User: I'm studying a 66-residue minibinder against a corrinoid adenosyltransferase from Sporomusaceae. How does the starting design sit on it?
Target sequence: MMIYTRGGDQGQTSLLDGTRVPKHSARVDSYGTIDELNSTLGFAKNFVEDAQIREQLHIIQRELFAVAAELADPSGREFSSKLTGEHITRFESWIDVYVARLNPAAKFIVPGSSKASGALHMARTVCRRAERLIIALAEQEPVNPLLLKYVNRLSDVLYTLARTVEEEQELMTEYSTKPLQ
Starting design: MSLGQMLKAMNKEELKEFLREVLEEAERRGIAAPNDGEFAEEYIRDADEEELKAIIIAFVMRIRLH

Predicted starting complex, target first:
């Protein structure tokens, strides 16, 4: 029965390499919260109308499966993700593009001004919690430092996407409510 | 044999079939398929072996937590 284990009823689970750990261990909390983040991004994606942002969220979701899988492997020998520094640089490039489009005189926007923005801010808070859990794990066991860099930069991506969606919706509302001349 | 060792022994077509079995089991348990059902089939069609292993691992670990 590789799909489930009977030890689950006793508060234990098996990791990718067969190691048994408590369900509340730092490693289980880490990949469990990355899984929660992935689901939260899926929820947010349903409210986002911008096709480019939807595609970027989809790309992130695919990559988060690899992040979670690597975290589920304490030995580092069962699963090797394709994550590299290029994924981090790509996030930085995405942020720079969106920030250049944002109005520098924009006033403070309350988080969650729309369903899409609210969902992206929720995803950002889950992402930050995942980062804290991975840091705690890394204090006890080896963790690929690229995973921490990825999750840290991802929270910046999610903030930037939420701000971009907020500004796009403000512009659409303004045009929709103003009389045409 | 651990899940990791089992996955190493599978070719791409075996991985696709196993992923379908894992998703069916997740559905039976009420854990749900991926965020939308078409996402899962799109992923199966287009994913390489590393991606197939990653989503299998994610759903098996989710099942083991519940």
């Amino acid at each position: 029965m590789m799909i489930y284990t009977r030890g689950g009823d006793q508060g234990q689970t098996s990791l990718l390499d067969g190691t048994r750990v408590p369900k509340h261990s730092a490693r289980v909390d880490s990949y469990g919260t990355i899984d929660e983040l992935n689901s939260t991004l899926g929820f947010a994606k349903n409210f986002v109308e911008d096709a480019q942002i939807r595609e970027q969220l989809h790309i992130i979701q695919r990559e988060l499966f690899a992040v979670a899988a690597e975290l589920a492997d304490p030995s580092g020998r069962e699963f090797s993700s394709k994550l590299t520094g290029e994924h981090i640089t790509r996030f930085e490039s995405w942020i720079d593009v969106y920030v250049a489009r944002l109005n520098p005189a924009a006033k403070f926007i309350v988080p969650g001004s729309s369903k899409a923005s609210g969902a992206l801010h929720m995803a950002r808070t889950v992402c930050r919690r995942a980062e804290r859990l991975i840091i705690a794990l890394a204090e006890q066991e080896p963790v690929n430092p690229l995973l921490l860099k990825y999750v840290n930069r991802l929270s910046d991506v999610l903030y930037t996407l939420a701000r971009t969606v907020e500004e796009e919706q403000e512009l659409m509302t303004e045009y929709s409510t103003k009389p045409l001349q | 044999m651990s899940l990791g060792q089992m996955l190493k022994a599978m070719n791409k077509e075996e991985l696709k079939e196993f992923l379908r079995e894992v998703l069916e089991e997740a559905e039976r348990r009420g854990i749900a398929a991926p965020n939308d059902g078409e996402f899962a089939e799109e992923y199966i069609r287009d994913a390489d072996e590393e991606e197939l292993k990653a989503i299998i691992i994610a759903f098996v670990m989710r099942i083991r937590l519940h």

Reply: Mostly through its last helix. There, the binder's A54, I55, I57, A58 and F59 cover a greasy patch on the target built from F65, A66, A69 and F79, while M61 reaches the target's L15, L16, Y31 and A72. Charged pairs surround that patch: binder K8 with target E78, D48 with K82, E51 with R62, and R62 with D35. The binder's first helix runs beside target L16, and its third helix places F39 and Y43 near target H58, R62 and F65. Everything here, structures and binding alike, comes from a structure prediction model; no assay has measured any of it.

User: The first trial is R29M. R29 is on the binder's second helix and lies against target Y4. Does losing the charge matter?

Reply: Hardly: predicted affinity stays about level, so the parent sequence keeps R29. M29 has no lasting contact with the target. The likely reading is that the touch on Y4 contributes little.

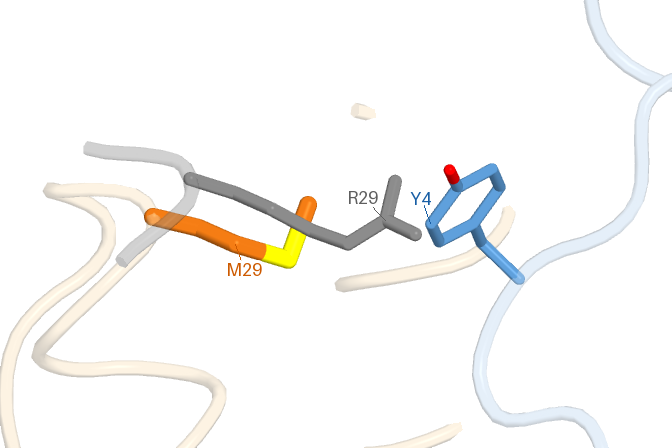
R29M on the binder's second helix, with the old side chain in gray, the new one in orange and target Y4 in blue. In every panel, a dashed line is a polar contact in that particular model; the description keeps to bonds found in a majority of the models.

User: The next trial puts a branched side chain there instead, R29L, again replacing the arginine beside target Y4.

Reply: Computed binding is again about unchanged, and R29 stays. L29 also loses Y4. Elsewhere, binder R64 gives up a hydrogen bond to the backbone of target M2, while binder L65 gains contact with T13. Two different greasy residues giving the same result suggests that this position is tolerant.

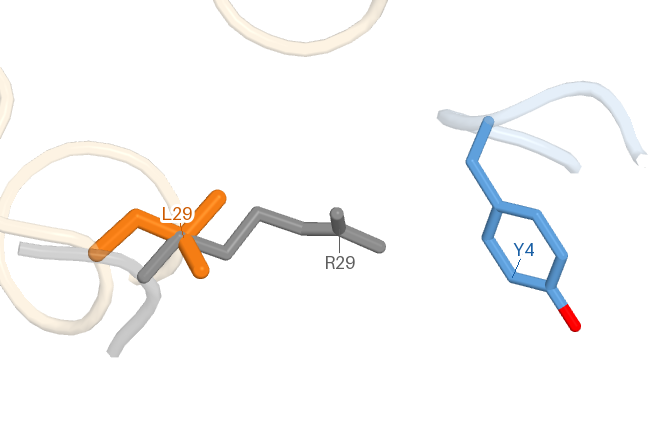
R29L on the binder's second helix, shown with target Y4.

User: Now the centre of the last helix: I57W. I57 touches target L16, A69 and F79. Could a larger aromatic cover more?

Reply: It covers different ground, and predicted affinity falls. The parent sequence keeps I57. W57 still meets L16 and A69 and adds Y31 and A72, but loses F79. Binder K53 also loses F79, and L3 loses L16. Tryptophan is probably too bulky for this spot, disturbing neighbours that already fit.

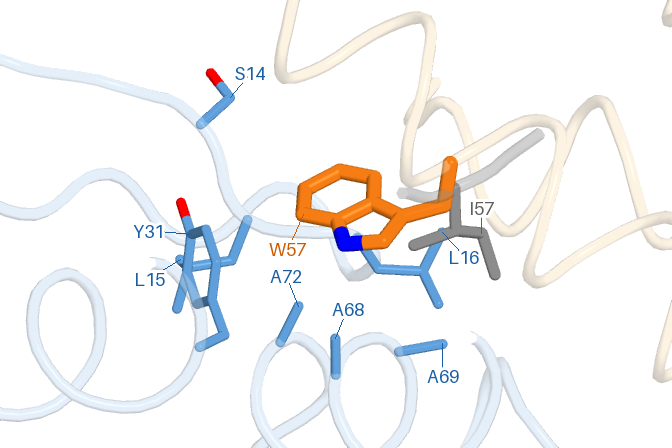
I57W on the binder's last helix, among target residues S14, L15, L16, Y31, A68, A69 and A72.

User: Next is G4H, on the first helix. G4 has no side chain, and its backbone bonds to the backbone of target L16.

Reply: Computed binding goes down, so G4 remains. H4 keeps the backbone bond and adds contacts with L16 and E78, including a hydrogen bond to E78. However, binder K8 loses its salt bridge with that same E78. A plausible explanation is that histidine crowds out a better charge pairing.

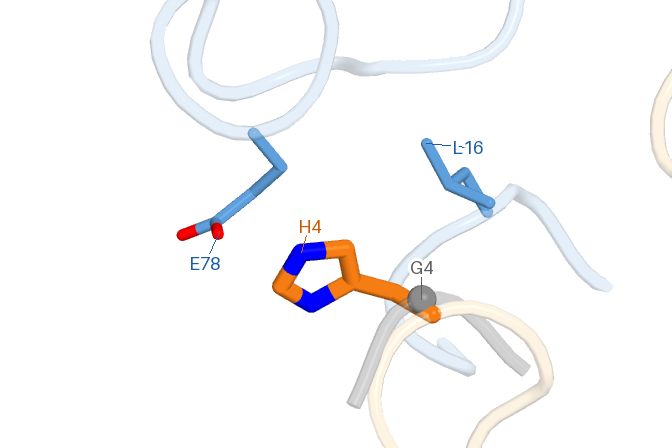
G4H on the binder's first helix, with target L16 and E78.

User: A double substitution follows: G4A and Y43I. G4 again offers only its backbone bond to target L16, while Y43, on the third helix, lies against target R62 and F65.

Reply: Together they make predicted affinity rise, and both join the parent sequence. A4 keeps the backbone bond and adds light contact with L16 and E78. I43 retains R62 but loses F65. K8 keeps its salt bridge with E78, though D48 loses the one with K82. Alanine's small size may suit the tight space near L16, but the trial cannot say which substitution brings the gain.

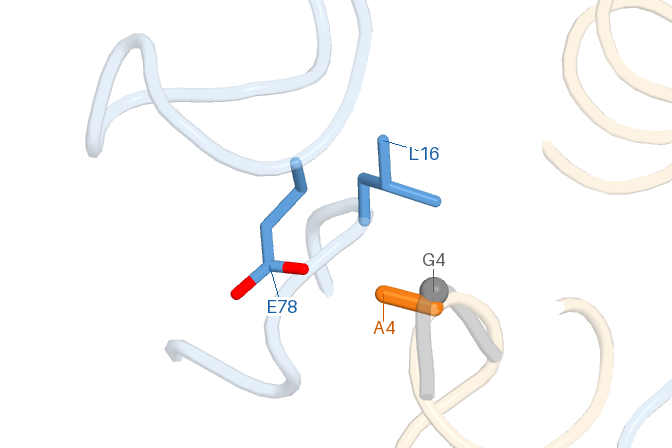
G4A on the binder's first helix, with target L16 and E78.

User: On that new parent, the trial is A54K. A54 sits on the last helix against target F65, A66 and F79.

Reply: This one is costly: predicted affinity falls sharply, and A54 stays. K54 loses both phenylalanines, touches A66 and A69, and hydrogen-bonds to the backbone of S80. That new bond evidently doesn't compensate in the model, probably because a long, charged side chain suits this greasy patch poorly.

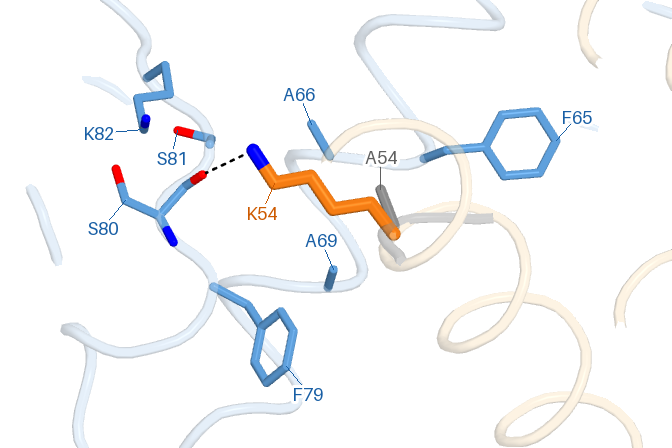
A54K on the binder's last helix, with target F65, A66, A69, F79, S80, S81 and K82.

User: Back to the second helix, with E25M. E25 rests against target I3, so would a greasy partner be better?

Reply: On paper it is the better match, yet computed binding barely moves and E25 is kept. M25 touches the same I3, and binder R62 gains a hydrogen bond to target S39. Contact with I3 probably carries little weight here.

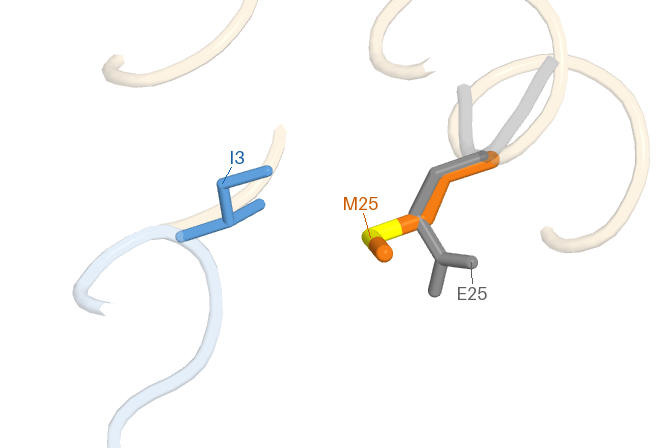
E25M on the binder's second helix, beside target I3.

User: What about F39L on the third helix? In the current parent, F39 only grazes target K45.

Reply: Predicted affinity rises, and L39 enters the parent sequence. The leucine settles against target Q61 and F65. Nearby, binder E42 reaches H58, I43 regains F65, and D46 forms a salt bridge with R62, while V60 loses I3. The smaller, non-aromatic side chain may let this helix fit more closely.

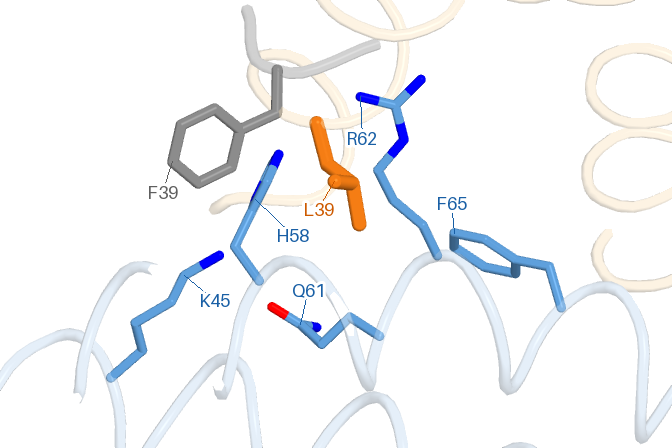
F39L on the binder's third helix, with target K45, H58, Q61, R62 and F65.

User: The next trial shortens an acid: E50D, at the start of the last helix. E50 lies against target K82.

Reply: Computed binding is about the same, so E50 stays. D50 forms a salt bridge with K82. Both residues carry a negative charge, which likely explains why the swap is neutral.

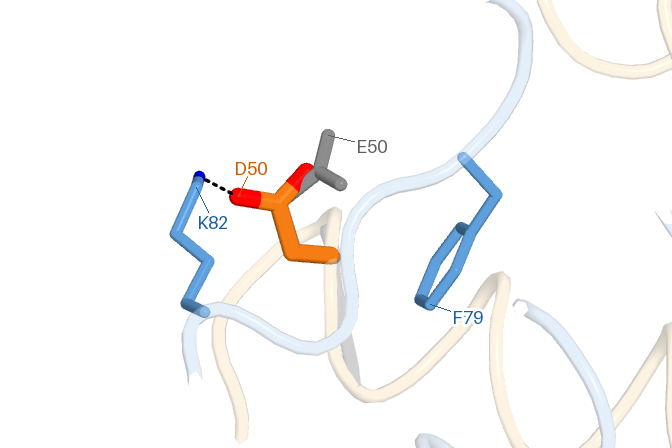
E50D on the binder's last helix, with target F79 and K82.

User: Then two at once: S2V and V60A. S2, in the opening loop, touches target D17, and V60, on the last helix, makes only slight contact with target I3.

Reply: The pair sends predicted affinity down, and neither is adopted. V2 keeps D17 and adds G18, whereas A60 no longer reaches the target. These small changes don't clearly explain the drop, and the trial can't assign it to either position.

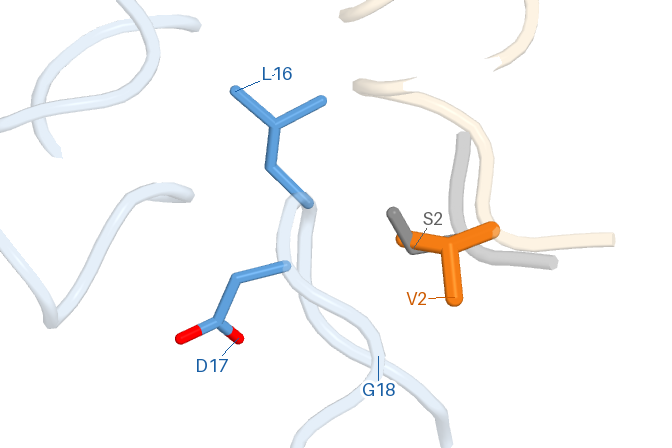
S2V in the binder's opening loop, with target L16, D17 and G18.

User: Another pair: E50S and I55R, both on the last helix. E50 meets target K82, and I55 covers target F65.

Reply: Computed binding goes down a long way, and the parent sequence is unchanged. S50 makes only faint contact with S80 and K82. R55 still touches F65, but binder I43 loses R62 and E25 loses I3. Putting a positive charge in a greasy area that already includes target R62 is a likely problem, though the loss of E50's charge could contribute too.

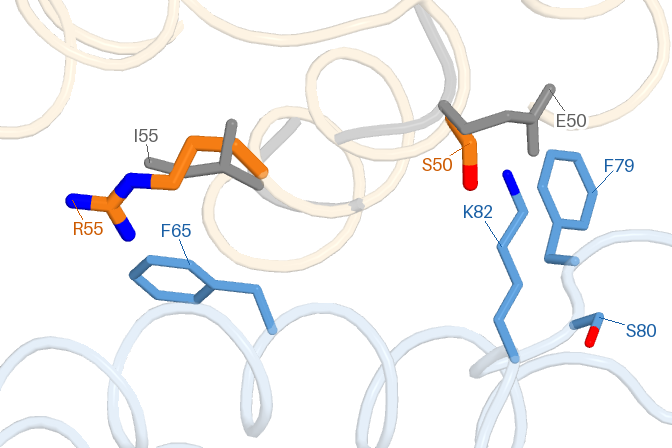
E50S and I55R on the binder's last helix, with target F65, F79, S80 and K82.

User: Next come A4R and L65E. A4 has its backbone bond to target L16 and also touches E78. L65, near the binder's end, lies against target V28 and bonds through its backbone to K23.

Reply: Predicted affinity drops heavily, so A4 and L65 both stay. R4 gains a salt bridge with E78 but loses the backbone bond to L16. E65 keeps its contacts with K23 and V28. An acid against greasy V28 looks like a poor match, and a large residue at position 4 may be another, but the two effects can't be separated.

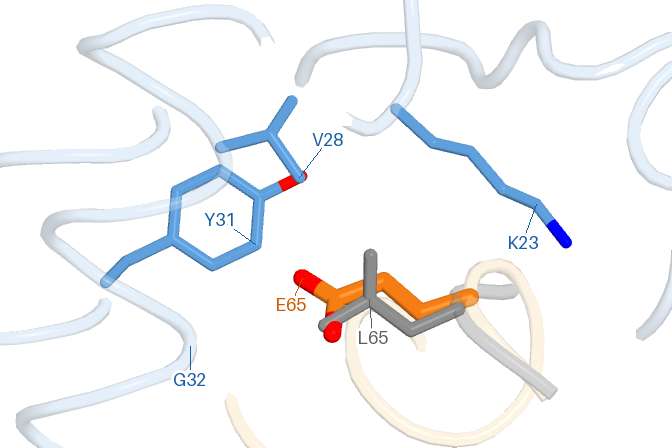
L65E near the end of the binder's last helix, with target K23, V28, Y31 and G32.

User: E25 returns as E25A, which trims away most of the side chain that touches target I3.

Reply: Computed binding holds steady, and E25 remains in the parent. A25 loses I3 altogether. Since methionine kept that contact and alanine drops it, with no clear change either way, the contact seems dispensable.

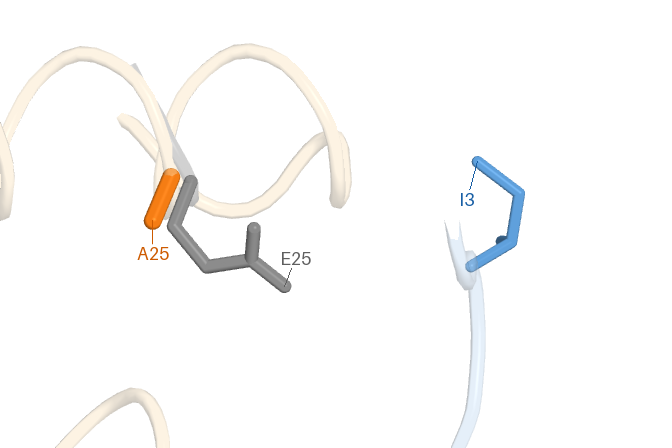
E25A on the binder's second helix, beside target I3.

User: Now L39Y with A58V. L39 lies against target Q61 and F65, and A58, on the last helix, also touches F65.

Reply: Predicted affinity falls, and the parent sequence keeps L39 and A58. Y39 trades Q61 and F65 for H58. V58 still meets F65, but binder E42 loses H58 and I43 loses R62. The bulkier, polar tyrosine may disturb this corner, though valine's added size could share the blame.

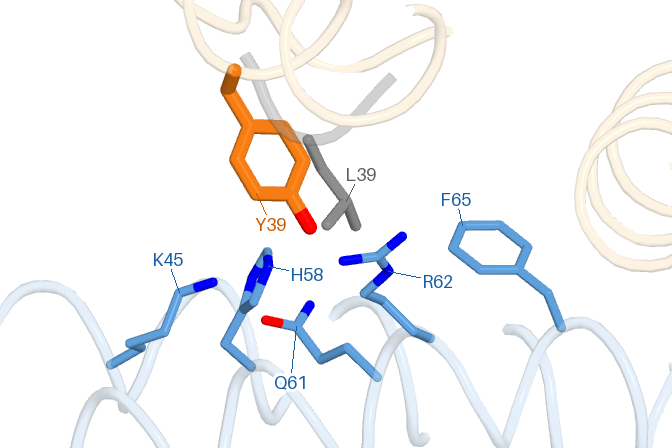
L39Y on the binder's third helix, with target K45, H58, Q61, R62 and F65.

User: A loop trial next: A47G, between the third and fourth helices. A47 just grazes target R62.

Reply: Computed binding goes up, and G47 joins the parent sequence. Yet G47 grazes R62 just as before, and no other contact changes. The contacts therefore don't explain the gain; glycine's extra backbone freedom in a loop is only a possibility.

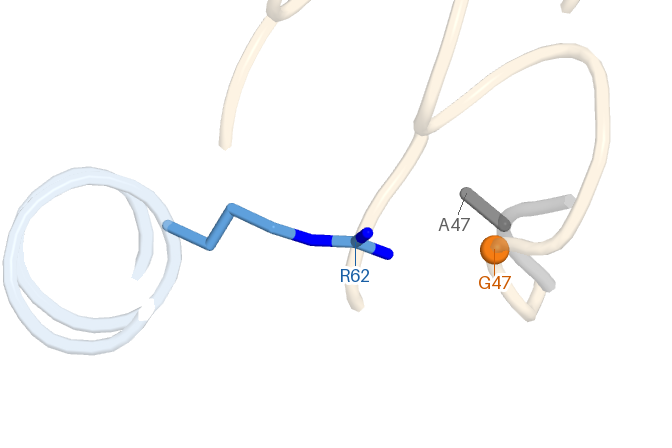
A47G in the binder's loop between helices three and four, with target R62.

User: And I43F? I43 rests against target R62 and F65, so this restores an aromatic ring on the third helix.

Reply: Predicted affinity is essentially unchanged, and I43 stays. F43 touches the same two residues. Either side chain seems able to cover them, so the ring appears to add nothing of note.

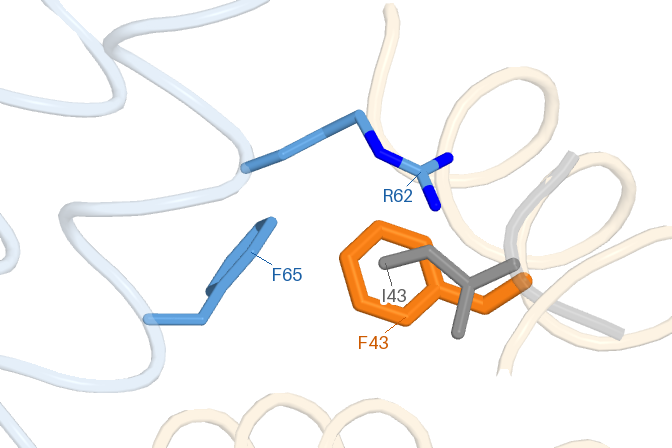
I43F on the binder's third helix, with target R62 and F65.

User: Which design comes out best overall?

Reply: The one carrying G4A, Y43I, F39L and A47G. Its predicted affinity is far above that of the starting design. Whether it binds in reality is unknown.
Final design: MSLAQMLKAMNKEELKEFLREVLEEAERRGIAAPNDGELAEEIIRDGDEEELKAIIIAFVMRIRLH

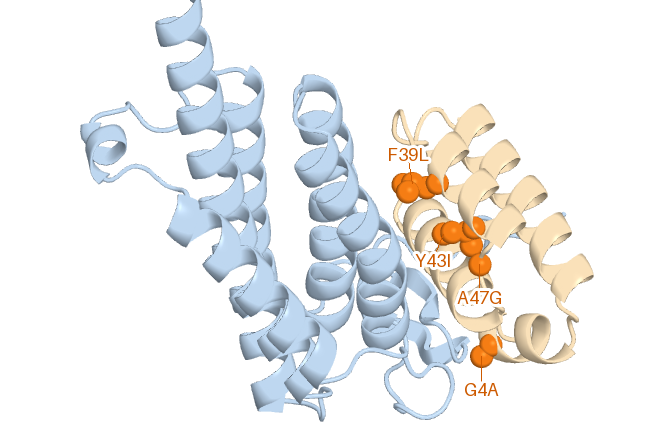
The whole final complex, with the target in pale blue, the binder in pale orange and the side chains that differ from the start as orange spheres.

User: So what does this target want from a binder?

Reply: The predictions favor a last helix with a compact, greasy face. Positions 54, 55, 57 and 58 cover target F65, A66, A69 and F79. Keep 54 small and uncharged, since lysine there is costly, and keep isoleucine at 57 rather than tryptophan. Arginine at 55 and glutamate at 65 are best avoided, although each was tried only alongside another substitution.

On the first helix, position 4 seems to want a small residue beside target L16. Alanine is in the best design, histidine does worse, and arginine appears in a poor pair. Leave K8 free to meet target E78.

On the third helix, leucine at 39 is favored over phenylalanine, and probably over tyrosine. Position 43 accepts isoleucine or phenylalanine against target R62 and F65. Acids at 42, 46 and 51 surround the positively charged R62, a sensible charge match that no trial tests directly. Either acid works at 50, near target K82.

Positions 25 and 29 tolerate change, so their contacts with target I3 and Y4 are poor places to look for gains. Glycine is favored at 47, for reasons the contacts don't reveal. Above all, a new contact isn't automatically an improvement: histidine at 4, tryptophan at 57 and lysine at 54 all gain some, and all lower predicted affinity.